How does a binder hold a surface where oily side chains sit among charged and polar ones? The site here, on a MoaD/ThiS family protein from Candidatus Cloacimonadota, offers a helix rich in hydrophobic residues beside strands and a loop bearing acids and hydroxyls. A partner must cover the first kind without stranding the second.

The target's sequence is MNNRIFKAQRIVITYDRTLQLITDRESEECVVSQNTYFFFILASVLETYPEIKKRFPPGILGFTVNGVPPDDDTLLQDGDIVHFSIPTIGNYLIEGQ

The starting binder, a nanobody, is EVQLVESGGGLVQAGGSLRLSCAASGSSVSTNVVGWYRQAPGKQRVVVASISSALPPYYSNSVKGRFTISRDNAKNTVYLQMNSLKPEDTAVYYCWLLEGIREEYWGQGTQVTVSS

This is the structural model for those sequences.
Amino acid sequence: MNNRIFKAQRIVITYDRTLQLITDRESEECVVSQNTYFFFILASVLETYPEIKKRFPPGILGFTVNGVPPDDDTLLQDGDIVHFSIPTIGNYLIEGQ
Amino acid sequence: EVQLVESGGGLVQAGGSLRLSCAASGSSVSTNVVGWYRQAPGKQRVVVASISSALPPYYSNSVKGRFTISRDNAKNTVYLQMNSLKPEDTAVYYCWLLEGIREEYWGQGTQVTVSS
């Protein structure tokens, strides 16, 4: 048996109401090996939901790890909550969707 | 079934170069995050580099400017060009693919040994 028992991390990914129109879910879990970084989750979300990048200009997508803005090199830990959001200013983003 | 097969590891003197390959089957390197991790003896497995279509390639600070990740979508293969190798780069290098957000896959690893 290969030793594939890594210390698993369960990362909870949550989406605001605007992004839920694309993801069709409020949240999902990512179960990965230890030493996963925020930017992997970001890249995976954008690969999984390519409409996010198509609908929103670069720099518009907001994200936090446990409520705090991460760096690209932020190391995620078991139970971390990665939240994605689109800032809403007036009715512009709602109507443009 | 997703499989990742690494190749290109070996023994090299400091300052030398190696190119690692990761051939994927059962999933596409063009639509998923693919990367390289490494694990030195007695240490945790840590990221080296990643590539995706959604973001620019990522490199850890310890390899920036020396390593280049690339992919060939027609061959469904990801490469890690490792230049200016140092003894600290000695490790088992693992290819890693995250299919969607939920499914990760690992290769078996390839040993890279850099002699001083």

Numbering runs sequentially along each chain and follows no antibody scheme. Every structure and every verdict on binding here is computed, not measured. Each round edits the best design so far, and edits are carried forward only when the variant comes out ahead in the prediction.

Problem. In CDR2, binder L55 rests against target L42, A43 and L46. In CDR3, R102 forms a salt bridge with target E28 but lies near the like-charged target R25. What do L55I and R102I do?

Solution. Predicted binding is about the same, and neither edit is kept. I55 meets target F39 and A43, while I102 meets target C30, I41 and S44. New hydrophobic contact may roughly offset the lost salt bridge.

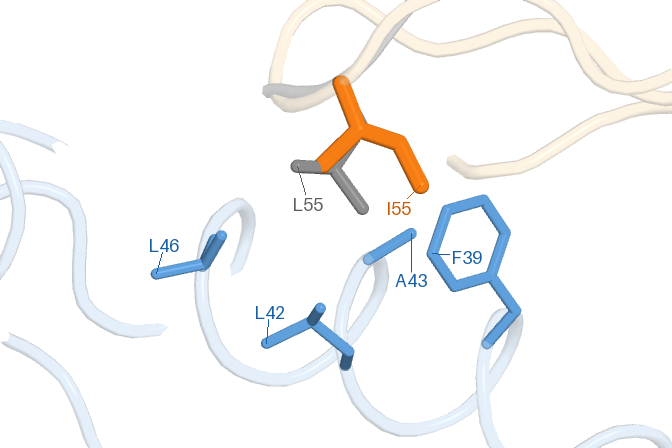
L55I beside target F39, L42, A43 and L46, with the old side chain gray, the new one orange and target residues blue. Throughout, dashed lines are the polar contacts of just the one model drawn; the text counts only contacts that most of the models share.

Problem. Binder L98 grazes target S44, and its CDR3 neighbour I101 nestles among target I13, C30, S44, V45 and T48. How do L98R and I101E fare?

Solution. Predicted binding is much weaker, and the model cannot place the binder reliably. There are no new contacts to trust, but charges probably suit this largely nonpolar patch poorly.

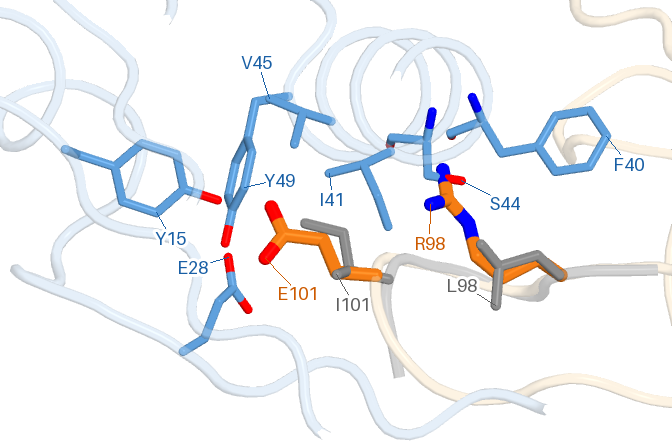
I101E and L98R laid onto the earlier design's pose, near target E28, F40, I41, S44 and V45.

Problem. Binder S30, in CDR1, brushes target E47, and Y58, in CDR2, leans on target F39. What follows from S30D with Y58A?

Solution. The modelled interaction gets weaker. D30 has no lasting contact, A58 still reaches target F39, and binder R102 loses its salt bridge. Removing a ring or bringing an acid near target E47 could each be costly.

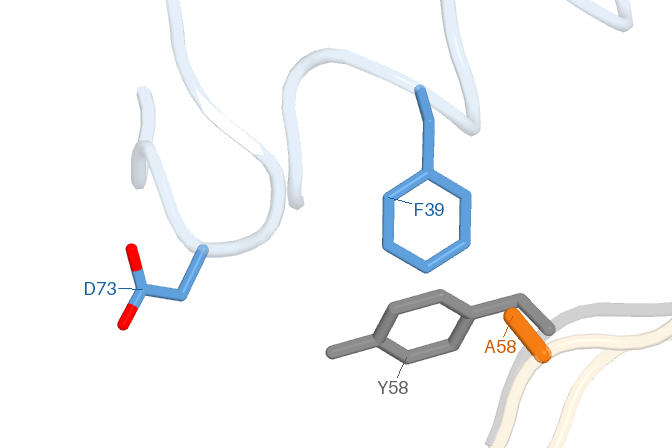
Y58A with target F39 and D73.

Problem. Binder I101 sits in the patch around target I13 and V45, while E103 has no steady partner. What about I101P with E103R?

Solution. Predicted binding is much stronger, and both edits are carried forward. P101 touches target I13, E28, V45 and T48, and R103 skims target V31. Binder G100 gains a backbone hydrogen bond to target S44, and R102 bonds backbone to backbone with target V31. Proline may hold the loop in a shape that allows these bonds, while replacing E103 may ease repulsion from the target's acids. The two effects cannot be separated.

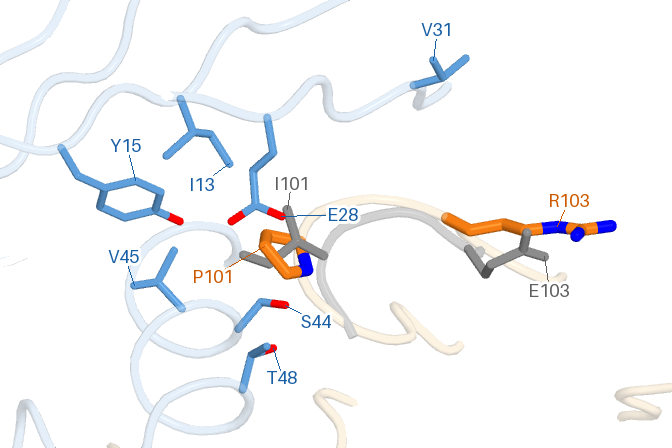
I101P and E103R with target I13, E28, V31, S44, V45 and T48.

Problem. Binder G100 now bonds to target S44, and R102 engages target E28 and V31. What happens with G100E and R102S?

Solution. The variant comes out far behind in the prediction. E100 only grazes target S44 and T48, and S102 only grazes target E29, C30 and V31. Both backbone bonds and the salt bridge are gone, perhaps because the loop needs glycine's freedom to bend.

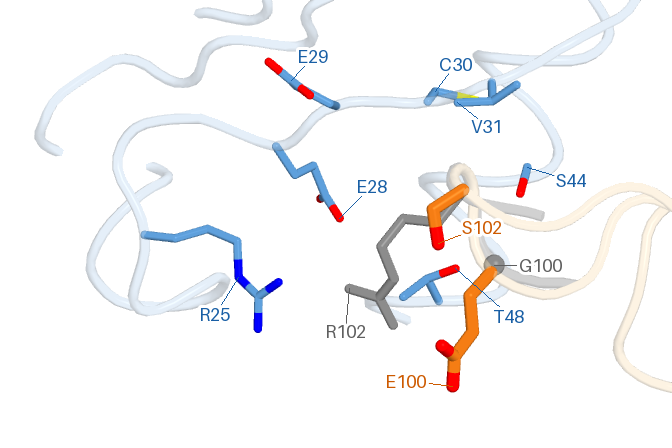
R102S and G100E with target E28, E29, C30, V31, S44 and T48.

Problem. Binder L98 lies against target S44, and R102 holds target E28 and V31. Where do L98S and Q at 102, the edit R102Q, take the design?

Solution. Predicted binding is far weaker, with no dependable arrangement of the complex. Losing leucine's bulk or arginine's charge might unsettle CDR3, though no contacts are available to check this.

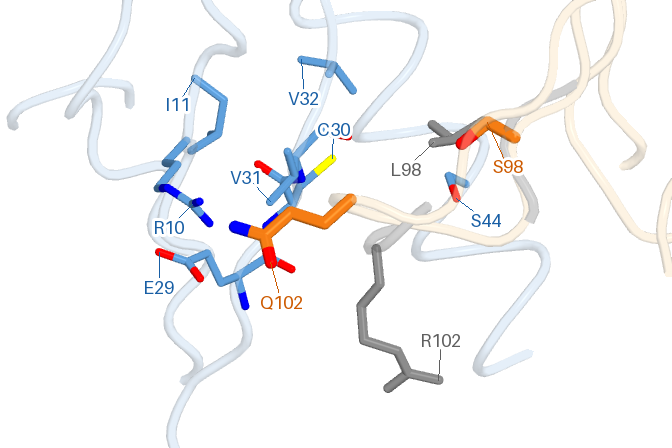
R102Q and L98S laid onto the earlier design's pose, near target E29, C30, V31, V32 and S44.

Problem. Binder S52, in CDR2, touches target E47, and P101 touches target I13, E28, V45 and T48. What do S52N and P101V bring?

Solution. The modelled interaction gets weaker. N52 contacts target A43 instead, and V101 meets target I13, E28, S44 and V45. Valine keeps the patch covered, so the cost may lie in losing proline's stiffness or in enlarging position 52.

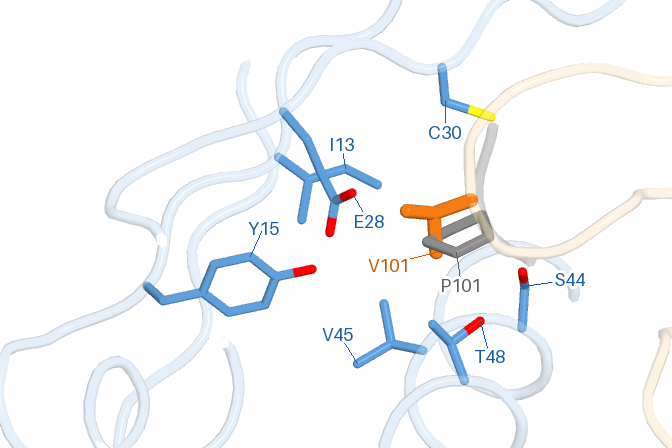
P101V with target I13, E28, S44, V45 and T48.

Problem. In CDR2, binder S50 sits against target F40, and P56 brushes target F39. How does the design respond to S50V and P56G?

Solution. It comes out ahead in the prediction, and both edits join the best design so far. V50 stays against target F40, while G56 has no steady contact. Binder R45 gains a backbone hydrogen bond to target Q34, although L55 leaves target L46 and Y58 leaves target F39. Valine plausibly suits an aromatic face better than a hydroxyl does, but glycine may also help by letting the loop resettle.

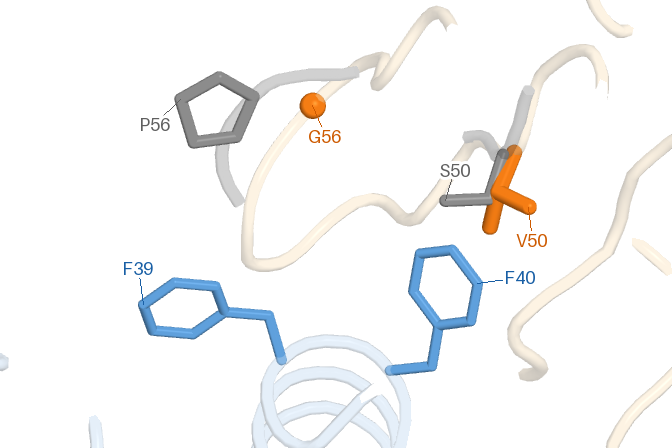
S50V and P56G with target F39 and F40.

Problem. Binder Y58 now rests on target F40, and P101 occupies the patch by target I13 and V45. What is the effect of Y58L with P101I?

Solution. Predicted binding is much weaker. L58 keeps target F40 and I101 regains its original contacts, but the backbone bonds from binder R102 to target V31 and from binder R45 to target Q34 disappear. Loop shape may matter more here than hydrophobic bulk.

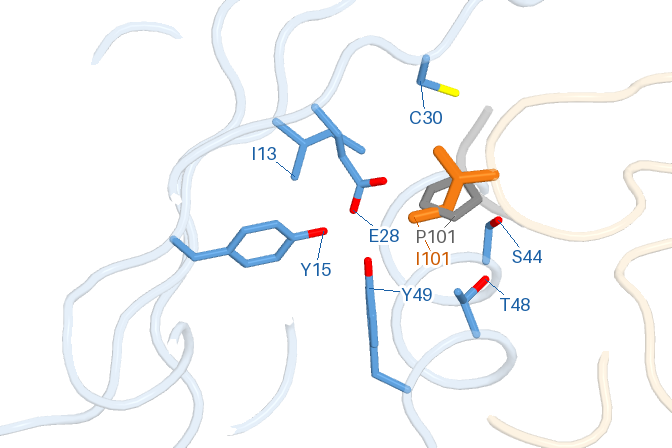
P101I with target I13, C30, S44 and T48.

Problem. Binder G100 and R102 make backbone hydrogen bonds to target S44 and V31, respectively. What comes of G100H and R102L?

Solution. The modelled interaction gets far weaker. H100 bonds to target T48 and L102 lies against target I13 and C30, while both backbone bonds vanish and binder P101 loses target I13 and E28. The new side chains seem to displace the loop.

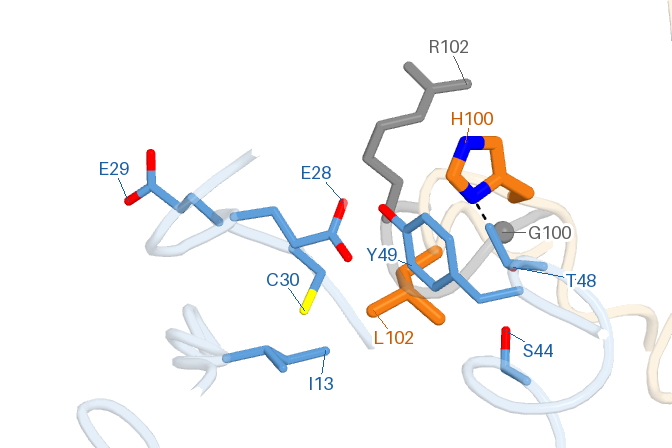
R102L and G100H with target I13, C30, S44 and T48.

Problem. Binder V50 touches target F40, and P101 touches target I13, E28, V45 and T48. What if V50S and P101I restore the starting residues?

Solution. This variant falls far behind in the prediction. S50 still meets target F40, and I101 adds target C30 and S44 to proline's contacts, while binder R45 loses target Q34. The wider contact does not explain the drop, which suggests that V50, P101 or both offer a better fit.

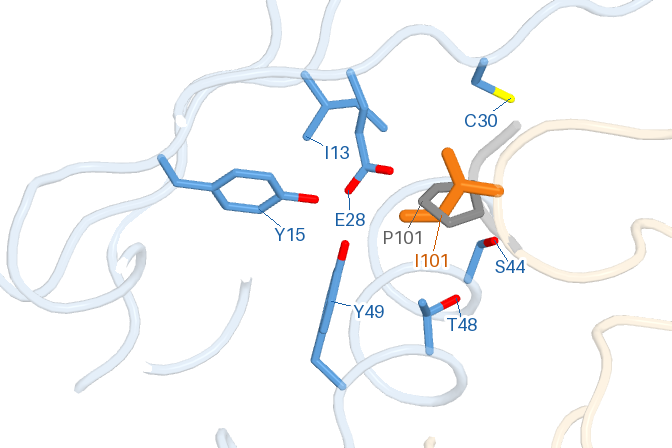
P101I with target I13, E28, C30, S44 and T48.

Problem. Binder S52 lies beside target E47, and P101 covers target I13 and V45. How do S52A and P101A compare?

Solution. Predicted binding is weaker. A52 keeps target E47, while A101 trades proline's packing for backbone hydrogen bonds to target S44 and T48. Those bonds may not repay leaving the nonpolar patch uncovered.

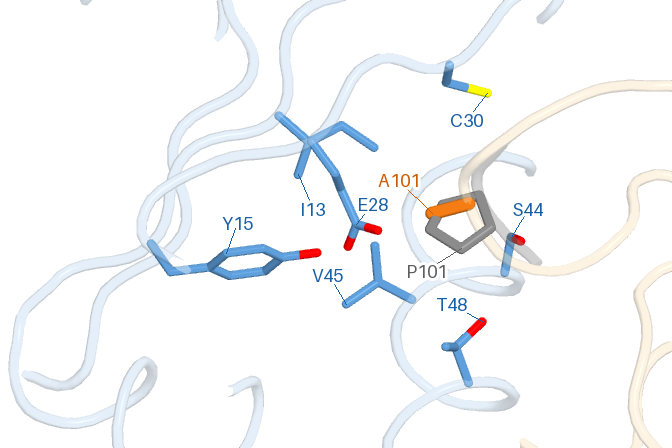
P101A with target I13, S44, V45 and T48.

Problem. At the base of CDR3, binder W96 lies against target F40, while P101 sits by target I13 and V45. What do W96M and P101H change?

Solution. The modelled interaction gets much weaker. M96 keeps target F40, and H101 touches target E28, S44, V45 and T48 but misses I13. Binder Y58 loses target F40, and G100 loses its bond to target S44. A smaller aromatic cluster or a distorted loop could be responsible.

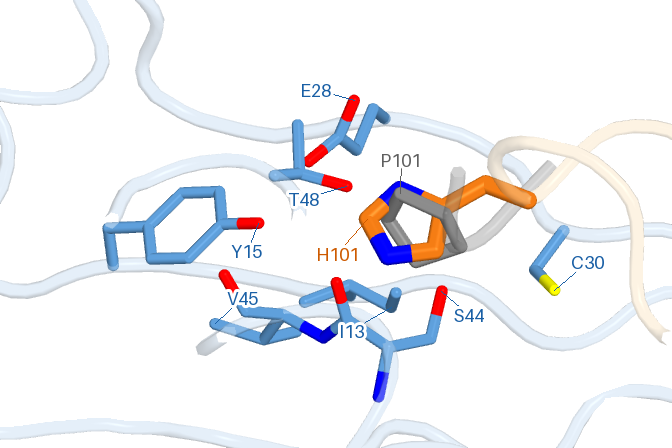
P101H with target I13, E28, S44, V45 and T48.

Problem. Binder V50 contacts target F40, and L98 contacts target S44. What results from V50S with L98R?

Solution. The pair comes out far behind in the prediction. S50 stays by target F40, and R98 bonds to the backbone of target V31 while lying against target I41 and S44. Binder Y58 loses target F40, and P101 loses target V45. Both edits put polar groups beside hydrophobic surface, a likely penalty.

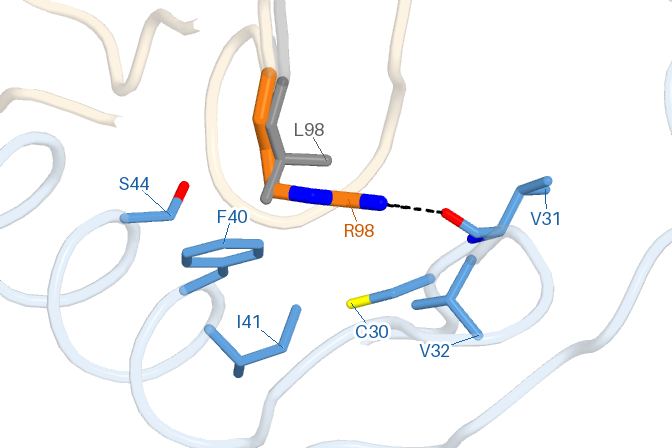
L98R with target V31, F40, I41 and S44.

Problem. The backbone of binder S53, in CDR2, bonds to target E47, and P101 touches target I13, E28, V45 and T48. How do S53A and P101R turn out?

Solution. Predicted binding is far weaker. A53 preserves the backbone bond. R101 forms a salt bridge with target E28 and bonds to target T48, but approaches the positive target R25. Binder R102 loses target V31 and W106 loses target S33, so accommodating arginine may pull CDR3 out of position.

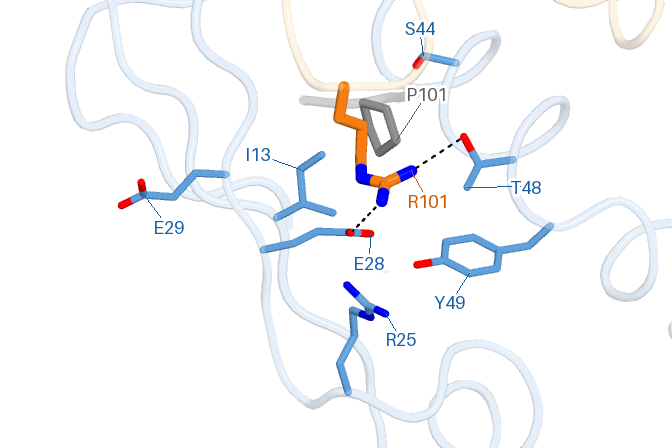
P101R with target I13, R25, E28 and T48.

Problem. Binder V50 meets target F40, and R102 pairs its backbone with target V31. What about V50W and R102H?

Solution. The modelled interaction gets much weaker. W50 spreads across target F39, F40 and A43, and H102 keeps the backbone pairing while bonding to target E28. These gains do not explain the result, though crowding by tryptophan might, since binder Y58 loses target F40.

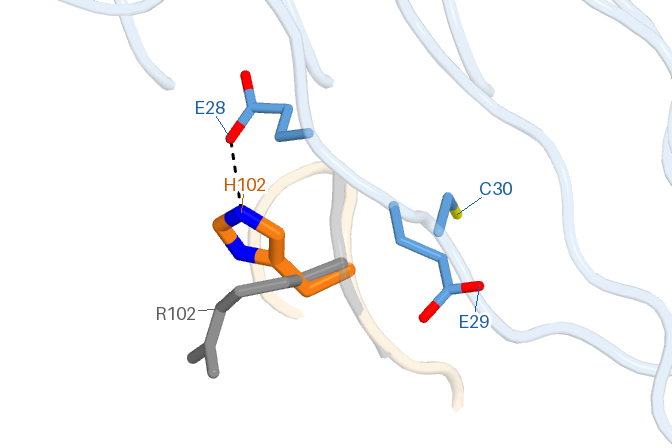
R102H with target E28, E29 and C30.

Problem. Binder P101 lies among target I13, E28, V45 and T48, and R103 skims target V31. What do P101R and R103N produce?

Solution. The design lands far behind in the prediction. N103 has no steady contact, and R101 again forms a salt bridge with target E28 near target R25. Binder R102 again loses target V31, supporting the idea that arginine at 101 disturbs the neighbouring backbone.

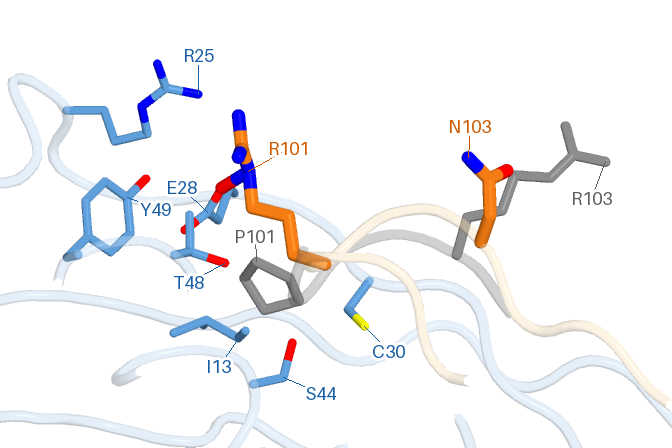
P101R and R103N with target I13, R25, E28 and C30.

Problem. Binder Y58 rests on target F40, and L98 on target S44. How do Y58M and L98I perform?

Solution. Predicted binding is weaker. M58 shifts to target F39 and I98 to target F40, while binder R45 and W106 lose their bonds to target Q34 and S33. Shape apparently matters even among hydrophobic side chains.

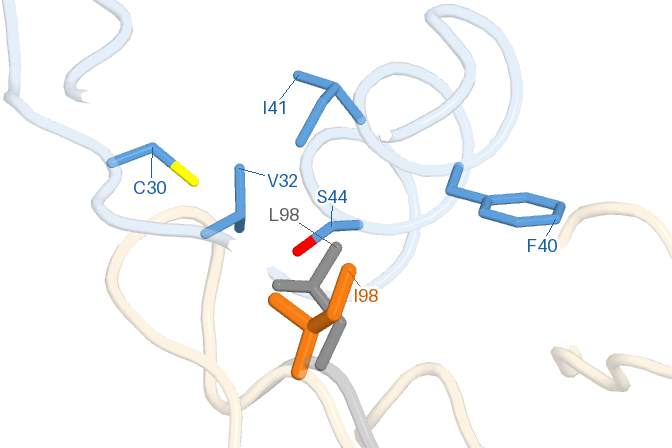
L98I with target F40, I41 and S44.

Problem. Binder Y58 touches target F40, while E104, in CDR3, lies against target V32 and S33 and bonds to the side chain and backbone of S33. What follows from Y58M with E104Q?

Solution. The modelled interaction gets far weaker. Q104 keeps glutamate's contacts, M58 merely brushes target A43, and binder R45 and W106 again lose target Q34 and S33. The drop exceeds that of the other Y58M variant, so the charge at 104 may matter, but the second edits differ and leave this uncertain.

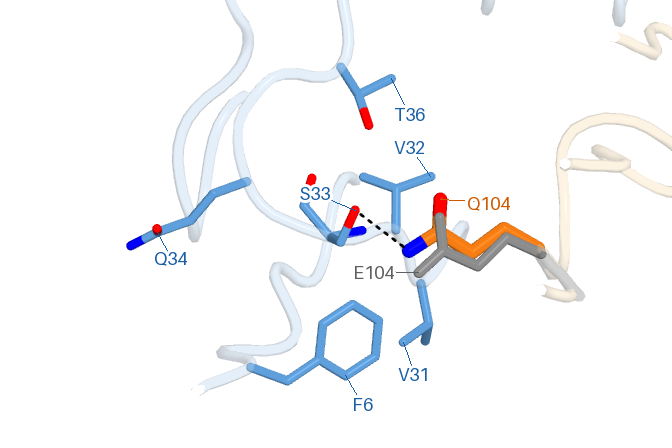
E104Q with target V32, S33, Q34 and T36.

The best design overall comes from round 8 and carries S50V, P56G, I101P and E103R. Its modelled interface is confident, and its predicted binding is much stronger than that of the starting nanobody.

Its sequence is EVQLVESGGGLVQAGGSLRLSCAASGSSVSTNVVGWYRQAPGKQRVVVAVISSALGPYYSNSVKGRFTISRDNAKNTVYLQMNSLKPEDTAVYYCWLLEGPRREYWGQGTQVTVSS

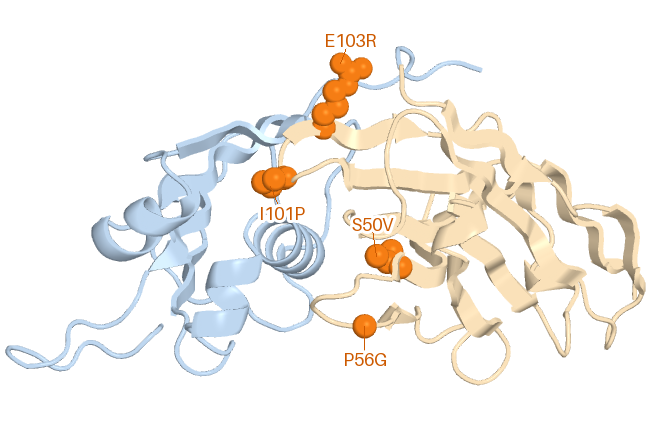
The final complex, with the target pale blue, the binder pale orange and side chains that differ from the start as orange spheres.

What, then, does this target want? Since edits came in pairs, each single-position preference is an inference. Around target F40, the predictions favor a close-fitting hydrophobic cluster of binder V47, V50, Y58 and W96, with a compact side chain at 50 and rings at 58 and 96. Along the helix, binder V33 and L55 cover target A43, while small residues at 52 to 54 lie by target E47, the backbones of S53 and A54 bonding to it.

In CDR3, the predictions favor leucine at 98, glycine at 100 and proline at 101, against target I13, V45 and T48, followed by arginines at 102 and 103. This arrangement supports backbone hydrogen bonds to target S44 and V31. Binder E104 and W106 secure target S33, and the backbone of binder R45 reaches target Q34.

The predictions argue against polar or charged replacements at 98 and 101, large side chains at 100, tryptophan at 50 and loss of the ring at 58. They also caution against adding a salt bridge or extra packing at the expense of the backbone bonds that appear to hold the loop in place.